Side-chain substitutions in a minibinder for an archaeal BUD32 homolog

The target is the probable serine/threonine-protein kinase BUD32 homolog from Archaeoglobus fulgidus.

Target sequence: MKVYLGGEAEVKILENVVVKTRIPKRYRIKELDRELRLRRTKMEAKIISAARRAGVPTPIVLDVEEDTIVMERIYGEAVKDVMSKDVSREVGRMAAKLHRAGIIHGDITPMNLILSNSRIYFVDFGLAFFDNKVEPMGVDVHVYFESLKASFENWERLRDAFIEGYLAEGGSEEVIERAKEIEERGRYVERVSMG

Starting binder, the first reference: PFPGVKEGSPRWKVLYKQMQKDEAIALKKILKKIAAKPDISPEDRAEAEKNAKALLEMLQSGGPFDPEVYNAGIRFLQSYVEKAAQ

All structures and binding outcomes here are predictions from modeled target–binder complexes, not measurements.

Q: What is your verdict on changing binder isoleucine 30 to valine: a help, a hindrance, or neither for predicted binding?

A: A slight help. Valine, one carbon smaller, still rests against target Glu31 and Leu32, while binder Lys29 loses its salt bridge to target Glu35. These contacts do not explain the gain. The mutant becomes the reference.

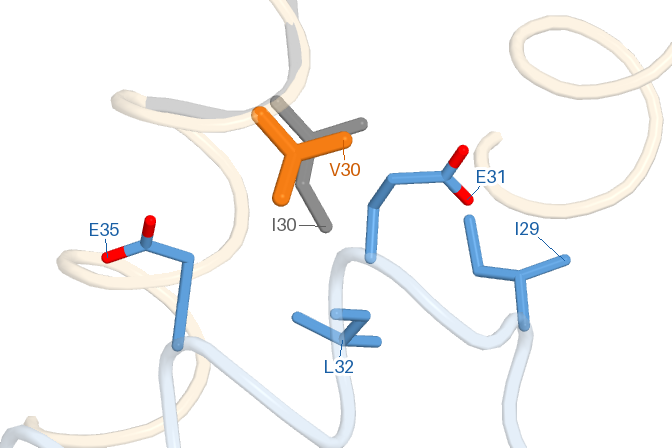
Isoleucine 30 (gray) to valine (orange), with target Ile29, Glu31, Leu32 and Glu35 in blue. Only one of the repeated predictions is pictured each time, with dashes for its possible hydrogen bonds; the text goes by what most predictions agree on, which may be fewer bonds.

Q: Does changing binder aspartate 22 to tyrosine weaken predicted binding?

A: Yes, it does. Asp22, in the first helix, forms salt bridges with target Arg39 and Arg40. Tyrosine lies against both and hydrogen-bonds to Arg40, but a bulky, neutral ring probably suits this positive patch less well. Nearby, target Glu35 switches its salt bridge from binder Lys33 to Lys29, which also approaches the like charge of target Arg39. The reference stands.

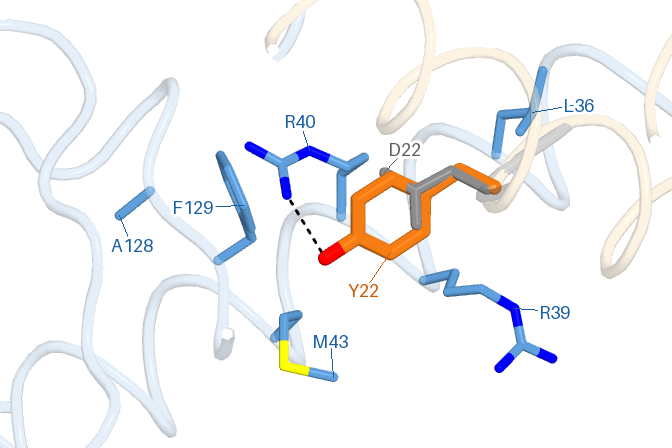
Aspartate 22 to tyrosine, near target Leu36, Arg39, Arg40 and Phe129.

Q: True or false: changing binder arginine 11 to glutamine and leucine 27 to valine would outperform the reference in modeled binding.

A: True, it would. Both positions lie in the first helix. Gln11 keeps arginine's hydrogen bond to the target Gly106 backbone and its contact with Val143, loses Val139, and replaces the salt bridge to Asp107 with a hydrogen bond. Val27 settles against target Leu32, which leucine only grazes. Either substitution could be responsible, and both enter the reference.

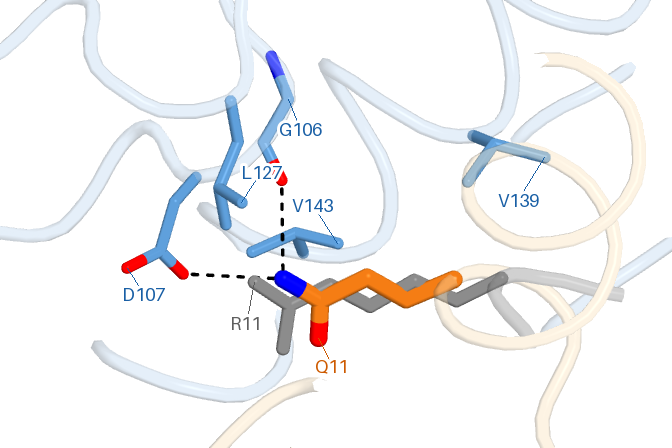
Arginine 11 to glutamine, with target Gly106, Asp107, Val139 and Val143.

Q: How would you summarize the predicted consequence of changing binder lysine 28 to arginine?

A: Enhanced binding in the model. Neither positive side chain makes lasting contact with the target from this first-helix position, so the interface offers no explanation. Arg28 is carried forward.

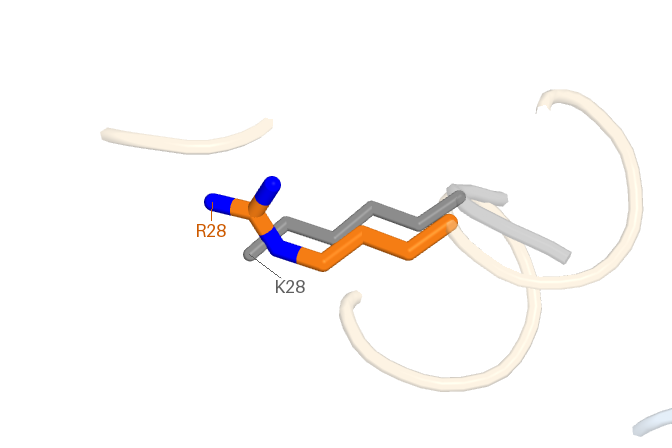
Lysine 28 to arginine, with no target residue close enough to draw.

Q: Is changing binder tyrosine 16 to lysine deleterious to predicted binding?

A: No, it is slightly advantageous. Again, neither residue steadily touches the target. Lysine generally favors helices more than tyrosine does, so it might help the first helix indirectly. Lys16 joins the reference.

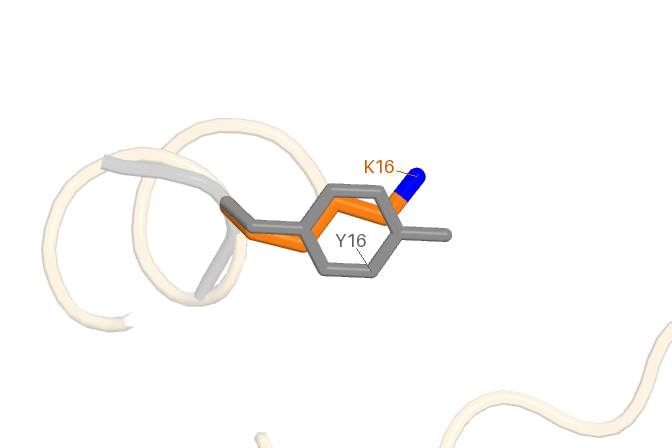
Tyrosine 16 to lysine, with no target residue within drawing range.

Q: Say we change binder valine 14 to leucine and isoleucine 74 to glutamine. Gain, loss, or no real change in computed binding?

A: No real change. Leu14 meets the same hydrophobic target residues as valine: Phe129, Pro136 and Val139. In the third helix, Gln74 stays against target Ile29 and adds a hydrogen bond to its backbone. Elsewhere, binder Phe2 and Met19 gain contacts while Pro3 and Val30 lose some. The substitutions may each be tolerated or may cancel out. Neither is kept.

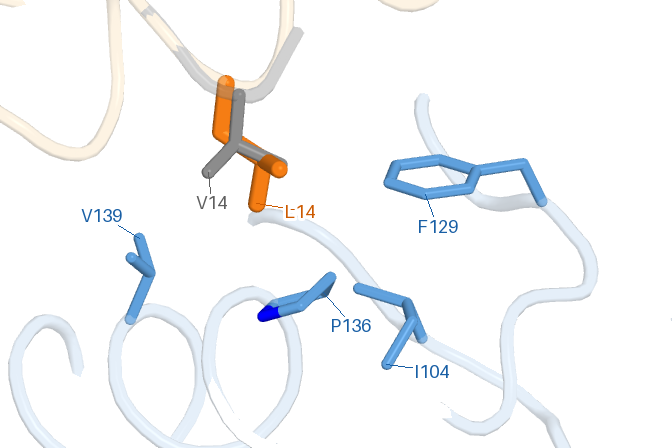
Valine 14 to leucine, beside target Phe129, Pro136 and Val139.

Q: Is changing binder proline 3 to threonine and glutamine 18 to tyrosine a help, a hindrance, or neither for predicted binding?

A: A hindrance. Position 3, in the opening loop, still touches target Gly7, and position 18, in the first helix, still touches target Phe129. Among other shifts, binder Met19 gains a backbone hydrogen bond to target Arg40, and binder Glu23 loses target Leu32. No clear cause emerges, and neither substitution can be blamed alone. The reference is unchanged.

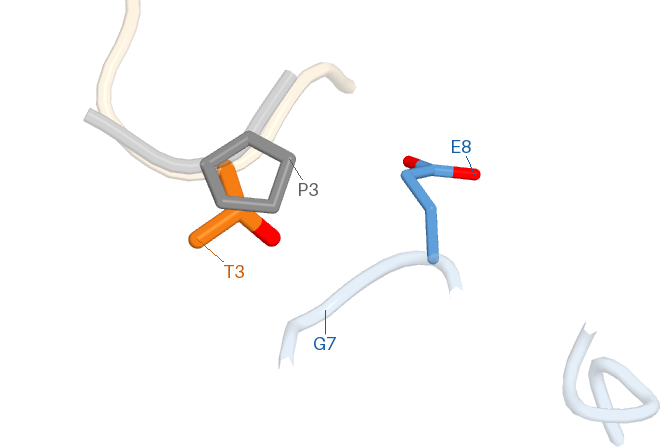
Proline 3 to threonine, with target Gly7 and Glu8.

Q: Does changing binder glutamate 23 to threonine weaken modeled binding?

A: Yes. Glu23, in the first helix, leans on target Leu32 and Leu36, probably through the nonpolar stem of its side chain. The shorter threonine hardly reaches either, and its branched shape is also less favorable in a helix. Glu23 stays.

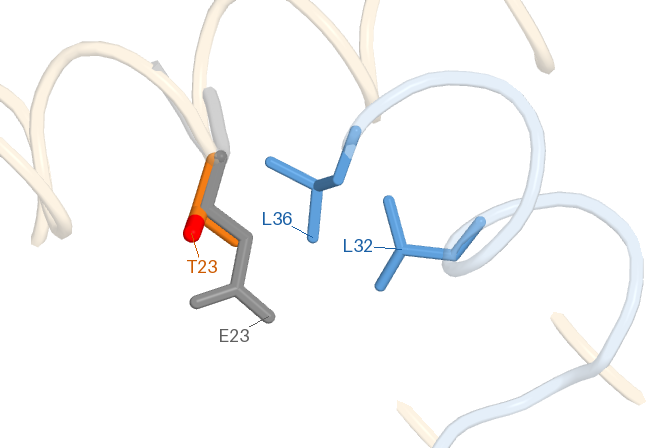
Glutamate 23 to threonine, with target Leu32 and Leu36.

Q: True or false: changing binder glutamine 11 to histidine and glutamine 78 to lysine would beat the reference in predicted binding.

A: True, slightly. His11 keeps the hydrogen bond to the target Gly106 backbone, gives up the one to Asp107, and touches Val139 as well as Val143. Lys78, in the third helix, retains glutamine's contact with target Ile29. Binder Pro3, Pro10 and Glu23 lose contacts. The histidine ring may fit the valines better, but its contribution is not isolated. Both substitutions enter the reference.

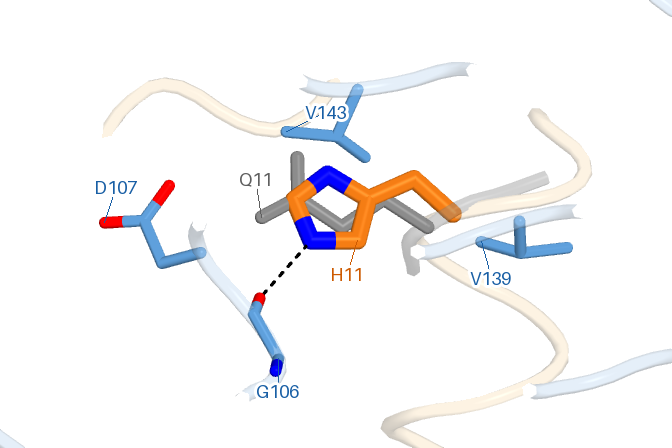
Glutamine 11 to histidine, among target Gly106, Asp107, Val139 and Val143.

Q: In this updated reference, what is the binding consequence of changing binder glutamate 23 to threonine?

A: Reduced predicted binding. Glu23 now rests only on target Leu36, while threonine scarcely brushes Leu32 or Leu36. The repeated loss supports the idea that reach or helix preference matters here. Glu23 is retained.

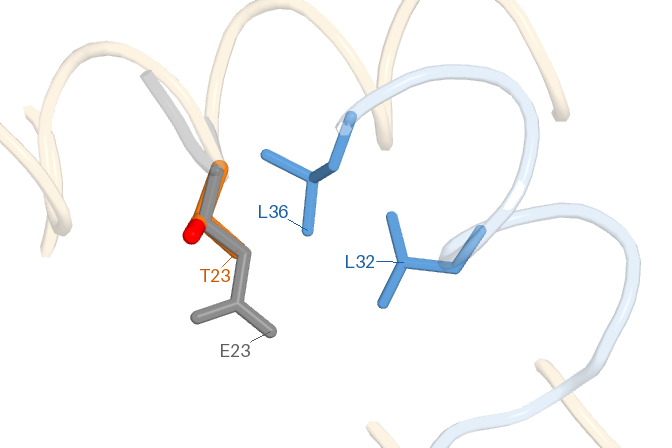
Glutamate 23 to threonine, beside target Leu32 and Leu36.

Q: Is changing binder phenylalanine 2 to tyrosine and histidine 11 to tyrosine deleterious to computed binding?

A: Yes, severely. Whereas Phe2 only skims target Leu127 from the opening loop, Tyr2 contacts it and hydrogen-bonds to target Glu8 and, backbone to backbone, Gly7. Tyr11 touches target Gly106, Leu127, Val139 and Val143, but hydrogen-bonds to the backbone of Leu127 instead of Gly106. Losing the Gly106 bond may outweigh the added contacts, although Tyr2 could also contribute. Both are discarded.

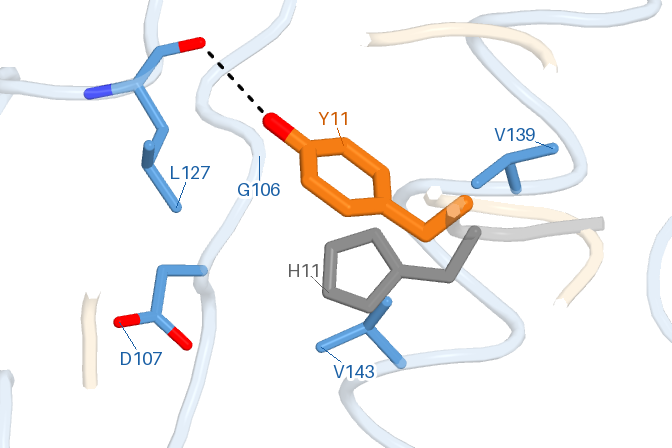
Histidine 11 to tyrosine, with target Gly106, Asp107, Leu127, Val139 and Val143.

Q: Suppose we change binder proline 10 to isoleucine and aspartate 22 to tryptophan. Gain, loss, or no real change in predicted binding?

A: Loss. Ile10, early in the first helix, keeps proline's contact with target Ile182 and adds Val139. Trp22 spreads across target Arg39, Arg40 and Phe129 but gives up the salt bridge to Arg39. The resemblance to the Tyr22 mutant suggests that the large ring is at fault, without clearing Ile10. The reference holds.

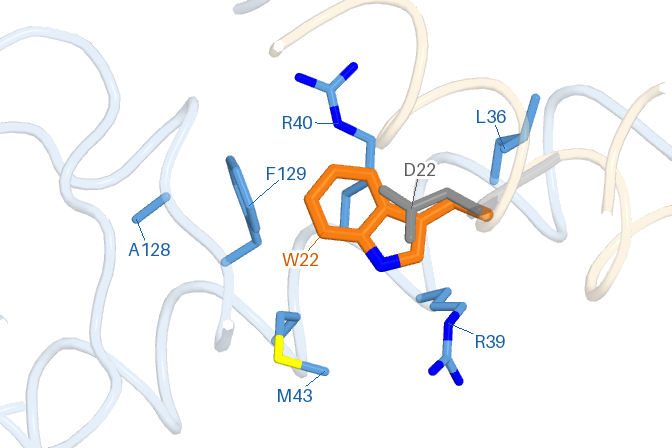
Aspartate 22 to tryptophan, near target Arg39, Arg40 and Phe129.

Q: Your verdict on binder proline 1 to glutamine: help, hindrance, or neither for modeled binding?

A: Neither, really. At the tip of the opening loop, Pro1 only grazes target Glu8, and glutamine finds no lasting partner, so little seems to be at stake. Pro1 stays.

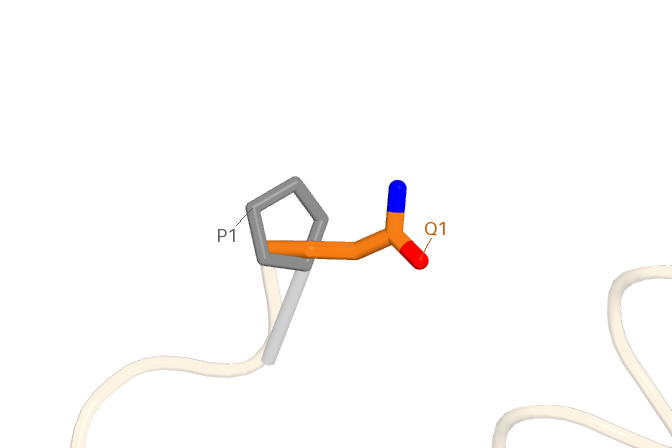
Proline 1 to glutamine, with no target residue near enough to show.

Q: Does changing binder aspartate 22 to glutamine weaken predicted binding?

A: No, it looks unaffected. A hydrogen bond replaces the salt bridge to target Arg39. Elsewhere, binder Lys33 no longer sits near the like charge of target Arg34, and binder Val81 loses target Glu31. A negative charge thus seems dispensable at position 22, which points to bulk or shape as the trouble with aromatic rings. The reference keeps Asp22.

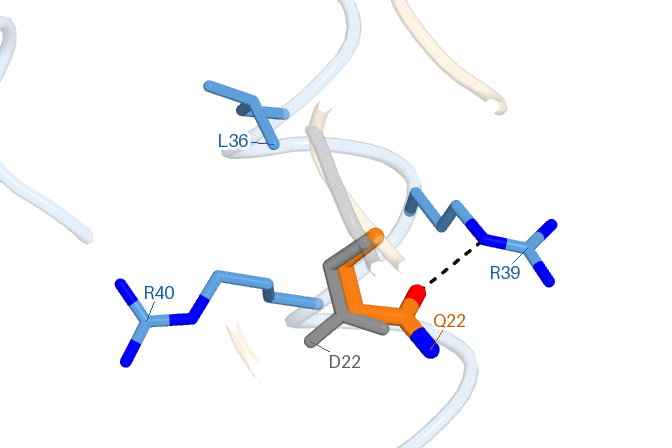
Aspartate 22 to glutamine, with target Leu36, Arg39 and Arg40.

The best design overall carries His11, Lys16, Val27, Arg28, Val30 and Lys78. It is predicted to bind far better than the starting binder, and its interface is modeled with confidence.

Final sequence: PFPGVKEGSPHWKVLKKQMQKDEAIAVRKVLKKIAAKPDISPEDRAEAEKNAKALLEMLQSGGPFDPEVYNAGIRFLKSYVEKAAQ

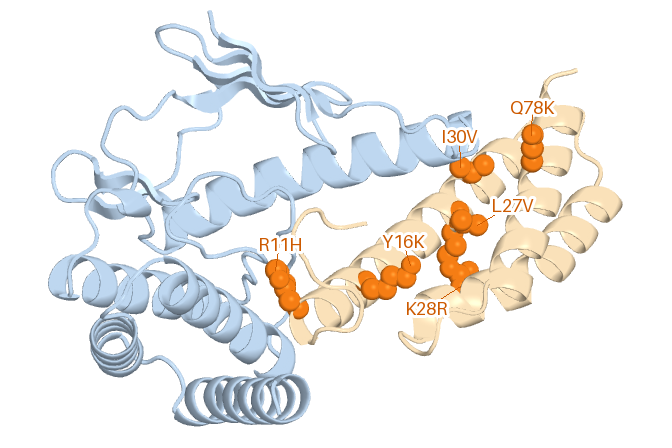
The whole final complex, with the target in pale blue, the binder in pale orange and the side chains that differ from the start as orange spheres.

The predictions favor a binder whose first helix carries most of the interface. At one end, nonpolar Pro10, Val14 and Leu15 meet target Ile182, Phe129, Pro136, Val139 and Leu127, with binder Gln18 also against Phe129. Further along, compact Ala26, Val27 and Val30 fit the target helix spanning Glu31 to Leu36, and binder Lys33 pairs with target Glu35. From the third helix, Ile74, Leu77 and Lys78 gather around target Ile29. Away from the interface, binder Lys16 and Arg28 are favored for uncertain reasons.

Binder position 11 appears to want a side chain that hydrogen-bonds to the target Gly106 backbone, as histidine and glutamine do without a salt bridge. Position 22 suits a modestly sized polar partner for target Arg39, either aspartate or glutamate's neutral relative, glutamine. Position 23 favors glutamate, which reaches target Leu36. The predictions argue against threonine at 23, bulky aromatic rings at 22, threonine at 3 combined with tyrosine at 18 and, most strongly, tyrosines at both 2 and 11, despite the contacts they add.